Biochemist: How does a helical minibinder grip a surface that mixes greasy side chains and exposed backbone on its strands with loops rich in serine and threonine? That is the problem posed by this hydrophobin from Agaricales.

The target sequence is: MFTKASLLITLATALSVMASPAPINVVQERATNASPTVTLCTAAQFSGVCVNVAVVSDQCVNLTGGLTTLNEEVSSAVIPDGFICTMFNQFGCTTSSSADSRDEIGLVGGRYPNFKTITGIAGTQNFNDMTSSFSCSPL

The starting binder, 76 residues long, is: NEKLKEIKERFERKFKELLDKYLEEQKELAREMVKAGKSQDEIQMALKKLAEEFGKKFKKLNKKYQKERAEEIKNQ

The predicted pose of the binder on its target:
């Protein structure tokens, strides 16, 4: 957007205030603060109820309040490129002191159509309906 | 009772430290593999192996906690 090398032009020319009709405003880019999002779905294959959650780096997101419908229901997800997101069974992005092998799973950017087939602590493959919180870090 | 609380609080800090170390190693491994152009499947396989290693360390820490707790109960 702003970082284009449009400098080539052009100066001399087509300046903004042109000509005749209403001047075309410079393309006014609204400053967009669109952040990458995590998509979380309550059924496999990106079905059921799907919610897009904006990523704030290293912020723990609990599946409470307006996100309660996702709590311990997440079965598929899309993780934004350039991030790793860790899904936790506990609230607060933490683990229990037990030897439970399904306390968390790390997901690199990509599509995860079925949480029944994903890795976790101690080699567990199934994190379906296990997520109560998550956090994401930029890579 | 007070000694059991101290043991629990000390091990809670140790569990958090181990989790933080794991999450940092997880991020670093993923970062290096993305930079090397590895696929999602390759990266998730490597993350699975790291999770298995962490799980062993977590189990060992939990055994120490349970042993210390049990010894304190026996001494009360």
């Amino acid at each position: 957007m702003f970082t284009k090398a449009s400098l080539l032009i052009t100066l001399a020319t087509a300046l903004s205030v042109m000509a005749s009709p209403a001047p075309i405003n410079v393309v006014q880019e609204r400053a967009t603060n669109a952040s990458p999002t995590v998509t979380l779905c309550t059924a496999a294959q990106f079905s059921g109820v799907c919610v897009n959650v904006a990523v704030v780096s290293d912020q723990c997101v609990n599946l409470t309040g307006g996100l309660t419908t996702l709590n311990e229901e997440v079965s598929s997800a899309v993780i934004p490129d350039g991030f790793i997101c860790t899904m936790f069974n506990q609230f607060g992005c933490t683990t229990s002191s037990s030897a439970d092998s399904r306390d968390e799973i790390g997901l690199v950017g990509g599509r995860y159509p079925n949480f029944k087939t994903i890795t976790g602590i101690a080699g567990t493959q199934n994190f379906n309906d296990m997520t109560s919180s998550f956090s994401c870090s930029p890579l | 009772n007070e000694k059991l609380k101290e043991i629990k609080e000390r091990f809670e800090r140790k569990f958090k430290e181990l989790l933080d170390k794991y999450l940092e190693e997880q991020k670093e491994l993923a970062r290096e593999m993305v930079k090397a152009g590895k696929s999602q499947d390759e990266i998730q396989m490597a993350l699975k192996k790291l999770a298995e290693e962490f799980g062993k360390k977590f189990k060992k820490l939990n055994k120490k906690y349970q042993k210390e707790r049990a010894e304190e109960i026996k001494n009360q």

Structural biologist: It has to cover the nonpolar patches while giving buried polar groups hydrogen-bond partners to replace water. All structures and binding effects here are model predictions, not experimental findings. Each step mutates the best binder so far, the incumbent.

Biochemist: Should I prioritize Ala30Gly with Leu47Arg? On the binder's first helix, Ala30 rests against target Leu139; on its second, Leu47 meets target Ile84.

Structural biologist: No, predicted binding falls sharply, and no reliable bound arrangement emerges. Glycine may loosen the helix, and arginine may bring charge into a nonpolar patch. The starting design remains the incumbent.

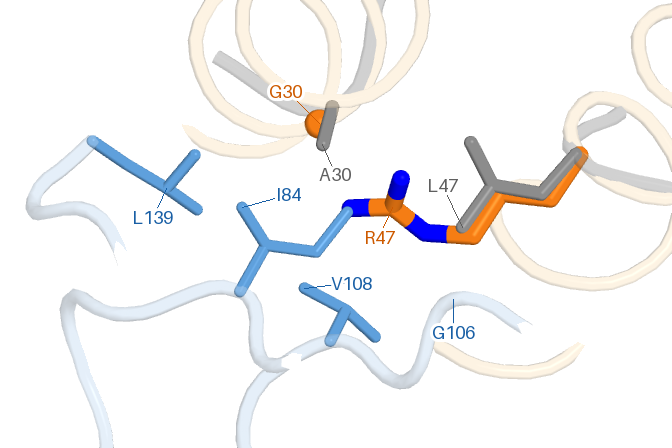
Ala30Gly and Leu47Arg are overlaid on the earlier pose, with old side chains gray, new ones orange, and target Ile84, Val108 and Leu139 blue. Each close-up shows one of several predicted models, with close polar atoms joined by dashes; the text follows the consensus of the predictions, so the two can differ.

Biochemist: Predict the consequence of Phe58Val with Asn62Glu. On the second helix, Phe58 grazes target Thr95 and Asn62 lies against target Ser97.

Structural biologist: Probably stronger engagement, so this becomes the incumbent. Val58 meets target Ala99, while Glu62 only skims that loop. Binder Phe11 and Phe15 gain loop contacts and Gln26 hydrogen-bonds to target Glu104, although binder Leu23 and Leu47 lose some strand packing. The helices may settle better against the loop, but neither mutation can be credited alone.

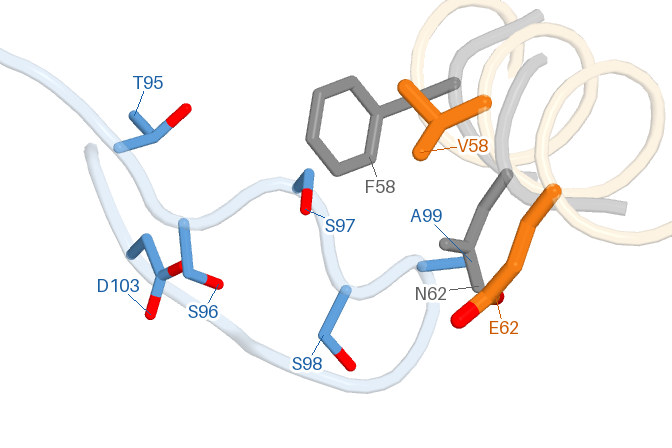
Phe58Val and Asn62Glu appear beside the target loop from Thr95 to Ala99.

Biochemist: Is complex formation favoured by Tyr22Phe with Lys59Tyr? Tyr22 touches and hydrogen-bonds to target Glu104, and Lys59 contacts target Ala99.

Structural biologist: Strongly disfavoured in the prediction, so the incumbent stays. The variant cannot be placed with confidence. Phenylalanine lacks the hydroxyl that bonds to the glutamate, a plausible cost, though the bulky new Tyr59 could also matter.

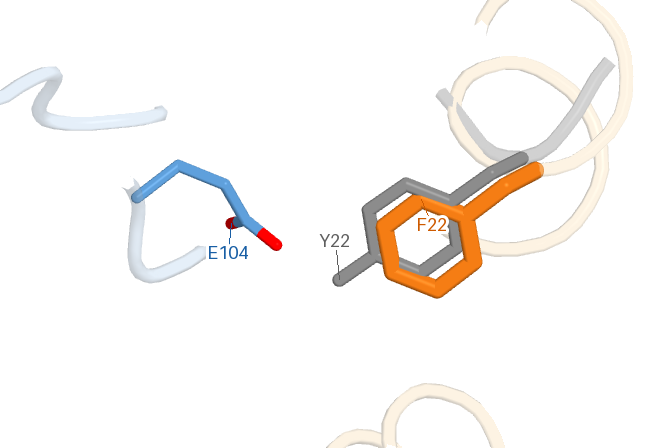
Tyr22Phe is overlaid on the earlier pose beside target Glu104.

Biochemist: Should the first-helix combination Phe11Val, Phe15Ile and Arg31Lys be avoided? Both rings cover target Ser97, and Phe15 also covers Ser96. Arg31 touches target Leu139 and hydrogen-bonds to the Pro138 backbone.

Structural biologist: Yes, modelled binding drops steeply. The binder shifts: Val11 has no lasting contact, Ile15 meets target Ala99, and Lys31 keeps Leu139 without the backbone bond. Binder Tyr22 also leaves target Glu104. The smaller side chains may weaken anchors at both ends of the interface.

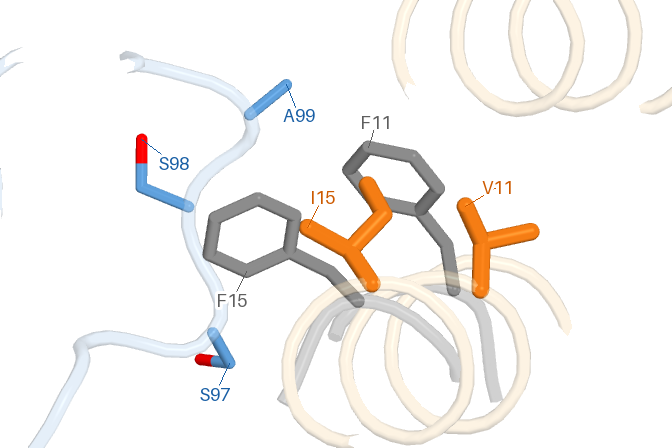
Phe15Ile and Phe11Val appear near target Ser97 to Ala99, with the old binder overlaid on the new pose.

Biochemist: Do Lys27Ala and Ile43Phe make a better or a worse binder? Lys27 lies against target Ser137, and Ile43 against target Val108.

Structural biologist: A much worse one, by prediction, with no dependable docking. A rigid ring may not fit where isoleucine meets the strand, and alanine probably lacks lysine's reach.

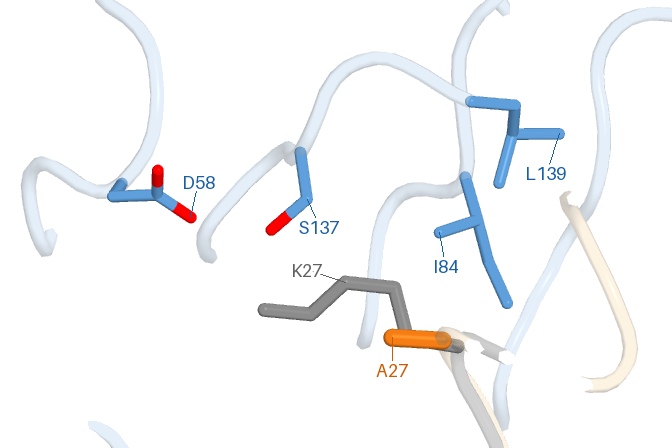
Lys27Ala is overlaid on the earlier pose near target Ile84, Ser137 and Leu139.

Biochemist: Should I expect Leu47Tyr with Val58Ser to leave binding intact? Leu47 now only brushes target Ile84, Gly106 and Val108, while Val58 contacts target Ala99.

Structural biologist: Expect a large change for the worse, and no trustworthy placement. Tyrosine may crowd the strands, while serine offers less nonpolar surface to the loop.

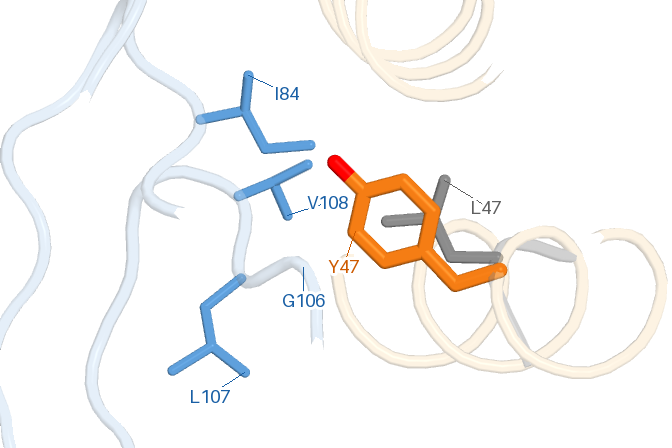
Leu47Tyr is overlaid on the earlier pose near target Ile84, Gly106 and Val108.

Biochemist: Does Glu12Leu with Ile43Leu deserve priority? Glu12 skims target Ser97, and Ile43 sits on target Val108.

Structural biologist: No, computed binding falls a long way. The pose is uncertain, so contacts cannot explain it. Leucine's different branching might matter at position 43, but Glu12Leu also strips away a charge.

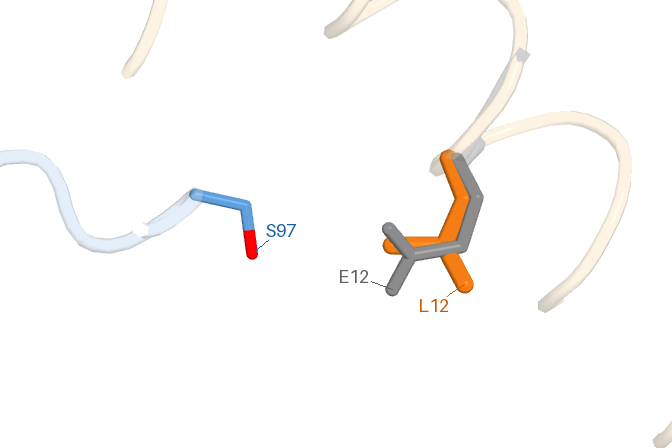
Glu12Leu is overlaid on the earlier pose beside target Ser97.

Biochemist: What follows from Ala30Leu, Gln40Lys and Leu47Phe? Ala30 touches target Leu139 and Leu47 brushes the strands. Gln40 contacts target Gly110 and Tyr112 and hydrogen-bonds to the Arg111 backbone.

Structural biologist: Probably far weaker engagement, without a convincing complex. The larger side chains at 30 and 47 may hold the helices off the strands, and lysine cannot reproduce an amide's ability to both donate and accept hydrogen bonds.

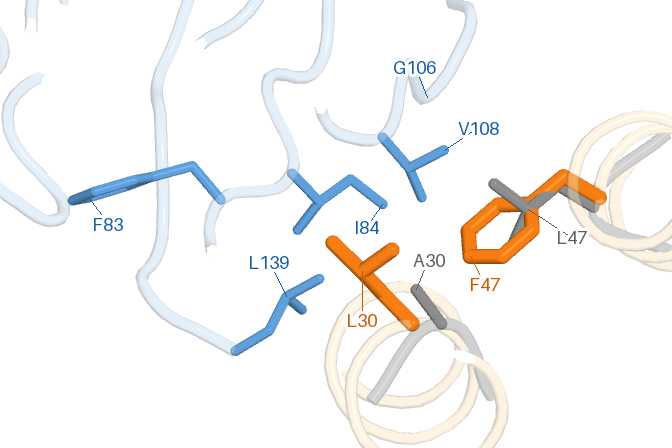
Ala30Leu and Leu47Phe are overlaid on the earlier pose near target Ile84, Val108 and Leu139.

Biochemist: Do Gln44His and Val58Tyr favour the complex? Gln44 hydrogen-bonds to target Tyr112 and the backbone of Gly106 and Val108, and also touches Leu107 and Thr119. Val58 meets target Ala99.

Structural biologist: They are predicted to disfavour it heavily, and no clear binding mode appears. Histidine probably cannot span glutamine's hydrogen-bond network, and tyrosine returns a large ring to position 58.

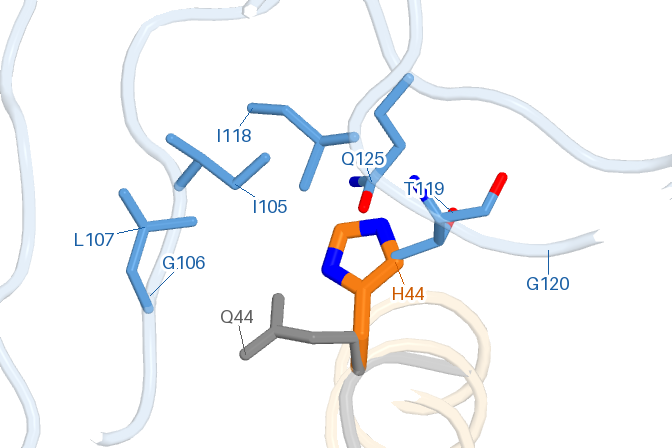
Gln44His is overlaid on the earlier pose near target Gly106, Leu107 and Thr119.

Biochemist: Should I avoid combining Phe15His, Tyr22Asn and Lys59Leu? On the target, Phe15 covers Ser96 and Ser97, Tyr22 bonds to Glu104, and Lys59 touches Ala99.

Structural biologist: Yes, expected binding drops greatly, and the binder finds no definite position. Asparagine is probably too short to replace tyrosine, and histidine makes a smaller, more polar cover for the loop.

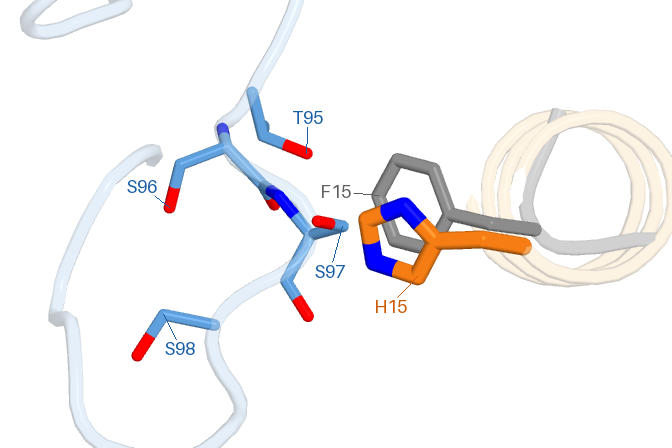
Phe15His is overlaid on the earlier pose beside target Thr95 to Ser98.

Biochemist: Is the binder better or worse with Leu19Lys, Met45His and Glu62Val? All three touch the target lightly: Leu19 at Thr94 and Thr95, Met45 at Thr119, and Glu62 from Ser97 to Ala99.

Structural biologist: Far worse, as modelled. It docks differently, with Val62 on target Ile84 and Ile121, and neither Lys19 nor His45 in stable contact. Redistributing nonpolar surface may undermine the original fit, even where contact is light.

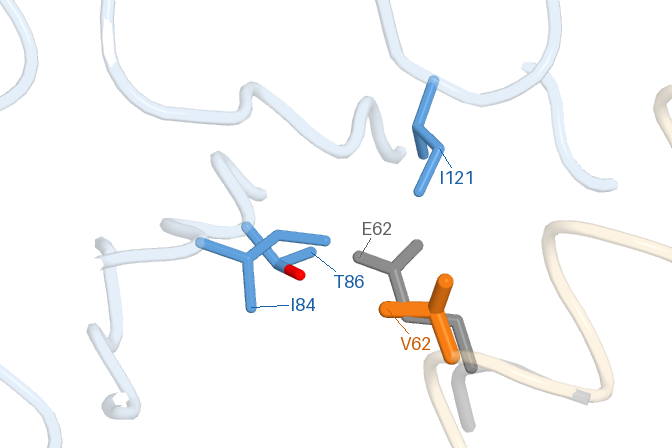
Glu62Val appears near target Ile84, Thr86 and Ile121, with the old binder overlaid on the new pose.

Biochemist: Would Phe15Tyr, Leu19Val and Arg31Glu leave binding intact? Phe15 covers the target's serine-rich loop, Leu19 grazes it, and Arg31 holds target Pro138 and Leu139.

Structural biologist: They change predicted binding much for the worse, leaving no credible pose. Glutamate reverses the charge and cannot donate arginine's hydrogen bond, which may contribute, though this step cannot separate the three mutations.

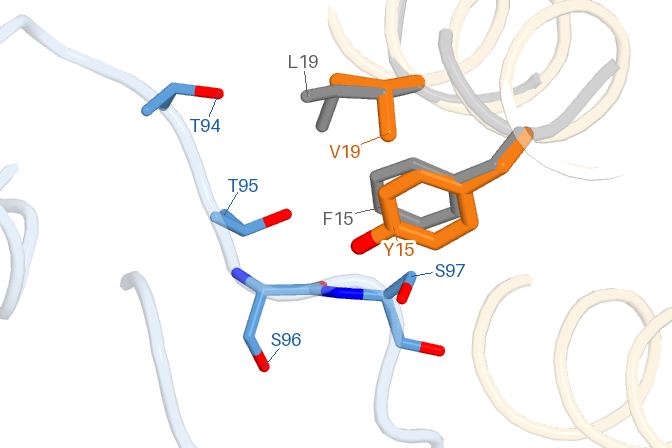
Phe15Tyr and Leu19Val are overlaid on the earlier pose beside target Thr94 to Ser97.

Biochemist: Should I prioritize making Glu12Tyr, Lys27Phe and Lys48Leu together? Glu12 brushes target Ser97, while the lysines meet target Ser137 and Gln125, respectively.

Structural biologist: No, binding is expected to fall markedly. With no secure placement, the contacts offer no explanation, though trading three charges for bulky, greasy groups might disturb the helical surface.

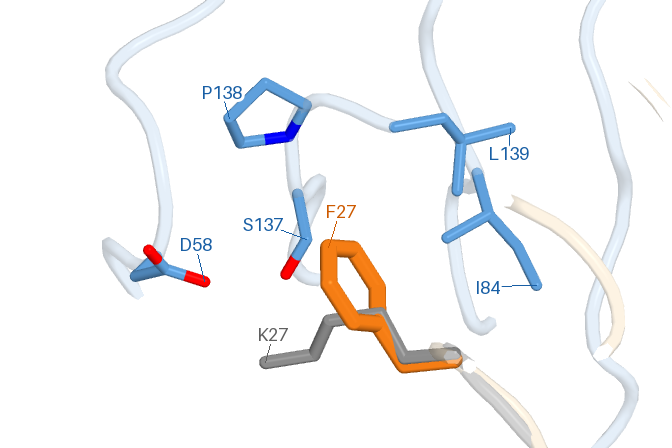
Lys27Phe is overlaid on the earlier pose near target Ile84 and Ser137 to Leu139.

Biochemist: Predict the effect of Phe15Leu with Leu19Arg. Phe15 rests on target Ser96 and Ser97, and Leu19 skims target Thr94 and Thr95.

Structural biologist: Probably much weaker engagement. In a shifted pose, Leu15 meets target Ala99, and Arg19 hydrogen-bonds to the target backbone at Ser96 and Ser98. However, binder Phe11 loses target Ser97 and binder Tyr22 loses target Glu104. The new bonds apparently fail to repay those losses. The incumbent still carries only Phe58Val and Asn62Glu.

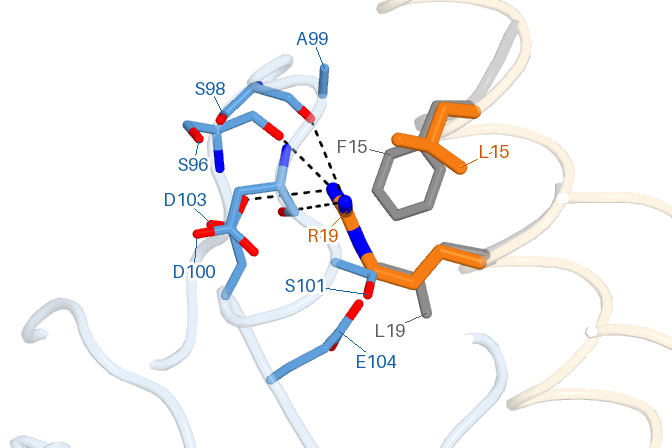
Leu19Arg and Phe15Leu appear near target Ser96, Ser98, Ala99 and Ser101, with the old binder overlaid on the new pose.

Biochemist: Is complex formation favoured or disfavoured by Gly55Tyr with Val58Leu? From the second helix, Gly55 just reaches target Ala99, and Val58 sits against it.

Structural biologist: Favoured, the predictions say, making this the incumbent. Tyr55 lies against target Ala99 and Arg102 and hydrogen-bonds to Glu104. Leu58 spans target Ser97 and Ala99, and binder Met45 settles onto target Thr119. Tyrosine plausibly fills space that glycine leaves empty, and both replacements suit a helix better, so the gain may be shared.

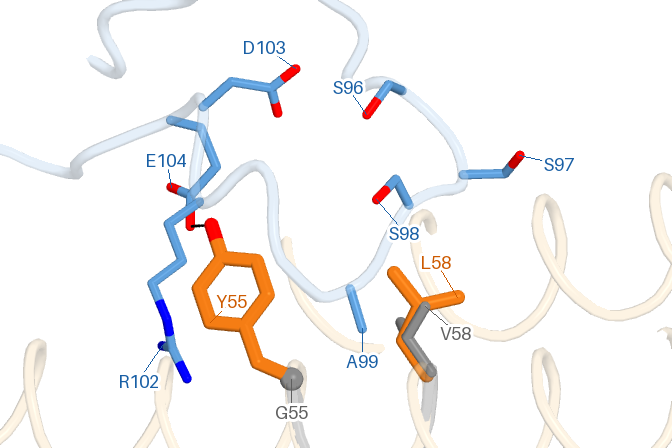
Val58Leu and Gly55Tyr appear with target Ser97, Ala99, Arg102 and Glu104.

Biochemist: Should Lys27Ser with Gln40Val and Leu58His be avoided? On the target, Lys27 touches Ser137, Gln40 bonds to the Arg111 backbone between Gly110 and Tyr112, and Leu58 covers Ser97 and Ala99.

Structural biologist: Yes, computed binding drops severely, so the incumbent stands. No well-defined complex results. Valine's side chain cannot hydrogen-bond, serine has little reach, and histidine may fit the loop less well than leucine.

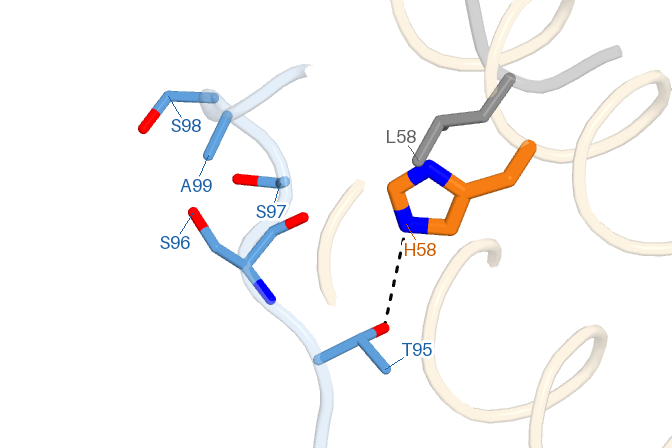
Leu58His appears beside target Thr95 to Ala99.

Biochemist: Do Arg10Asp, Lys48Gly and Phe54Tyr give a better or a worse binder? Lys48 contacts target Gln125, while Arg10 on the first helix and Phe54 on the second have no consistent target partner.

Structural biologist: A better binder by prediction, and the new incumbent. Tyr54 touches and hydrogen-bonds to target Thr95, Gly48 grazes target Arg102 and Ile121, and Asp10 stays out of contact. Binder Leu19 settles on target Thr94, and binder Asp41 bonds to target Thr119. In exchange, Tyr55 loses its earlier bond to target Glu104, and Leu58 and Lys59 leave target Ala99. The added hydroxyl may help, as may the room freed at 48, but neither is tested alone.

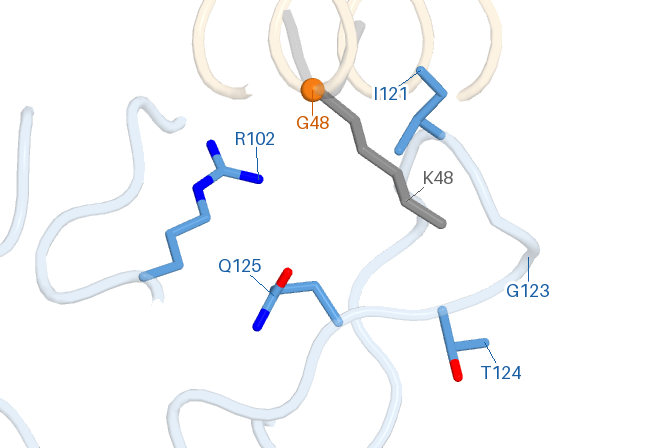
Lys48Gly appears near target Arg102, Ile121 and Gln125.

Biochemist: Which design is best overall?

Structural biologist: This incumbent, which is predicted to bind far better than the start, with a confidently modelled interface. It carries Arg10Asp, Lys48Gly, Phe54Tyr, Gly55Tyr, Phe58Leu and Asn62Glu.

Its sequence is: NEKLKEIKEDFERKFKELLDKYLEEQKELAREMVKAGKSQDEIQMALGKLAEEYYKKLKKLEKKYQKERAEEIKNQ

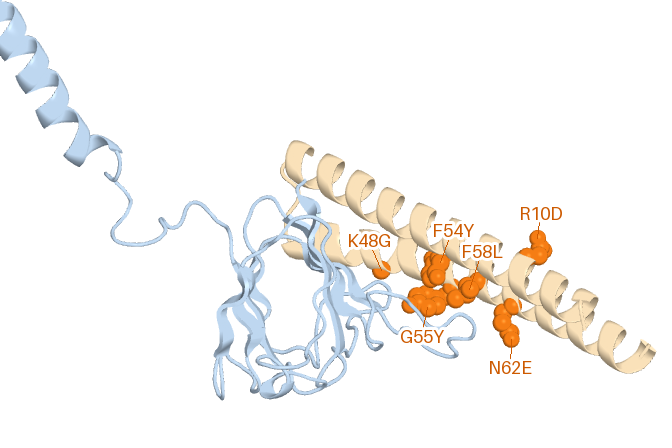
The final complex shows the target in pale blue and the binder in pale orange, with side chains that differ from the start as orange spheres.

Biochemist: What does this target want from a binder?

Structural biologist: On the strands and nearby chain end, the predictions favour modestly sized nonpolar side chains: binder Leu23, Ala30 and Ile43 against target Phe88, Leu139 and Val108, respectively. Around them they favour well-placed hydrogen bonds, from binder Tyr22 and Gln26 to target Glu104, binder Asp41 to target Thr119, and binder Arg31, Gln40 and Gln44 to exposed target backbone.

Along the serine-rich loop, they favour cover from binder Phe11, Phe15, Leu19 and Leu58, plus tyrosines that both pack and bond: Tyr54 to target Thr95, and Tyr55 to target Asp103 and the backbone of Asp103 and Glu104.

They disfavour variants that put rings at binder positions 43 or 47, put positive charge at 19, replace Phe15 or Lys27, or remove the established hydrogen-bonding groups. Because every step combines mutations, these preferences for individual positions remain inferences.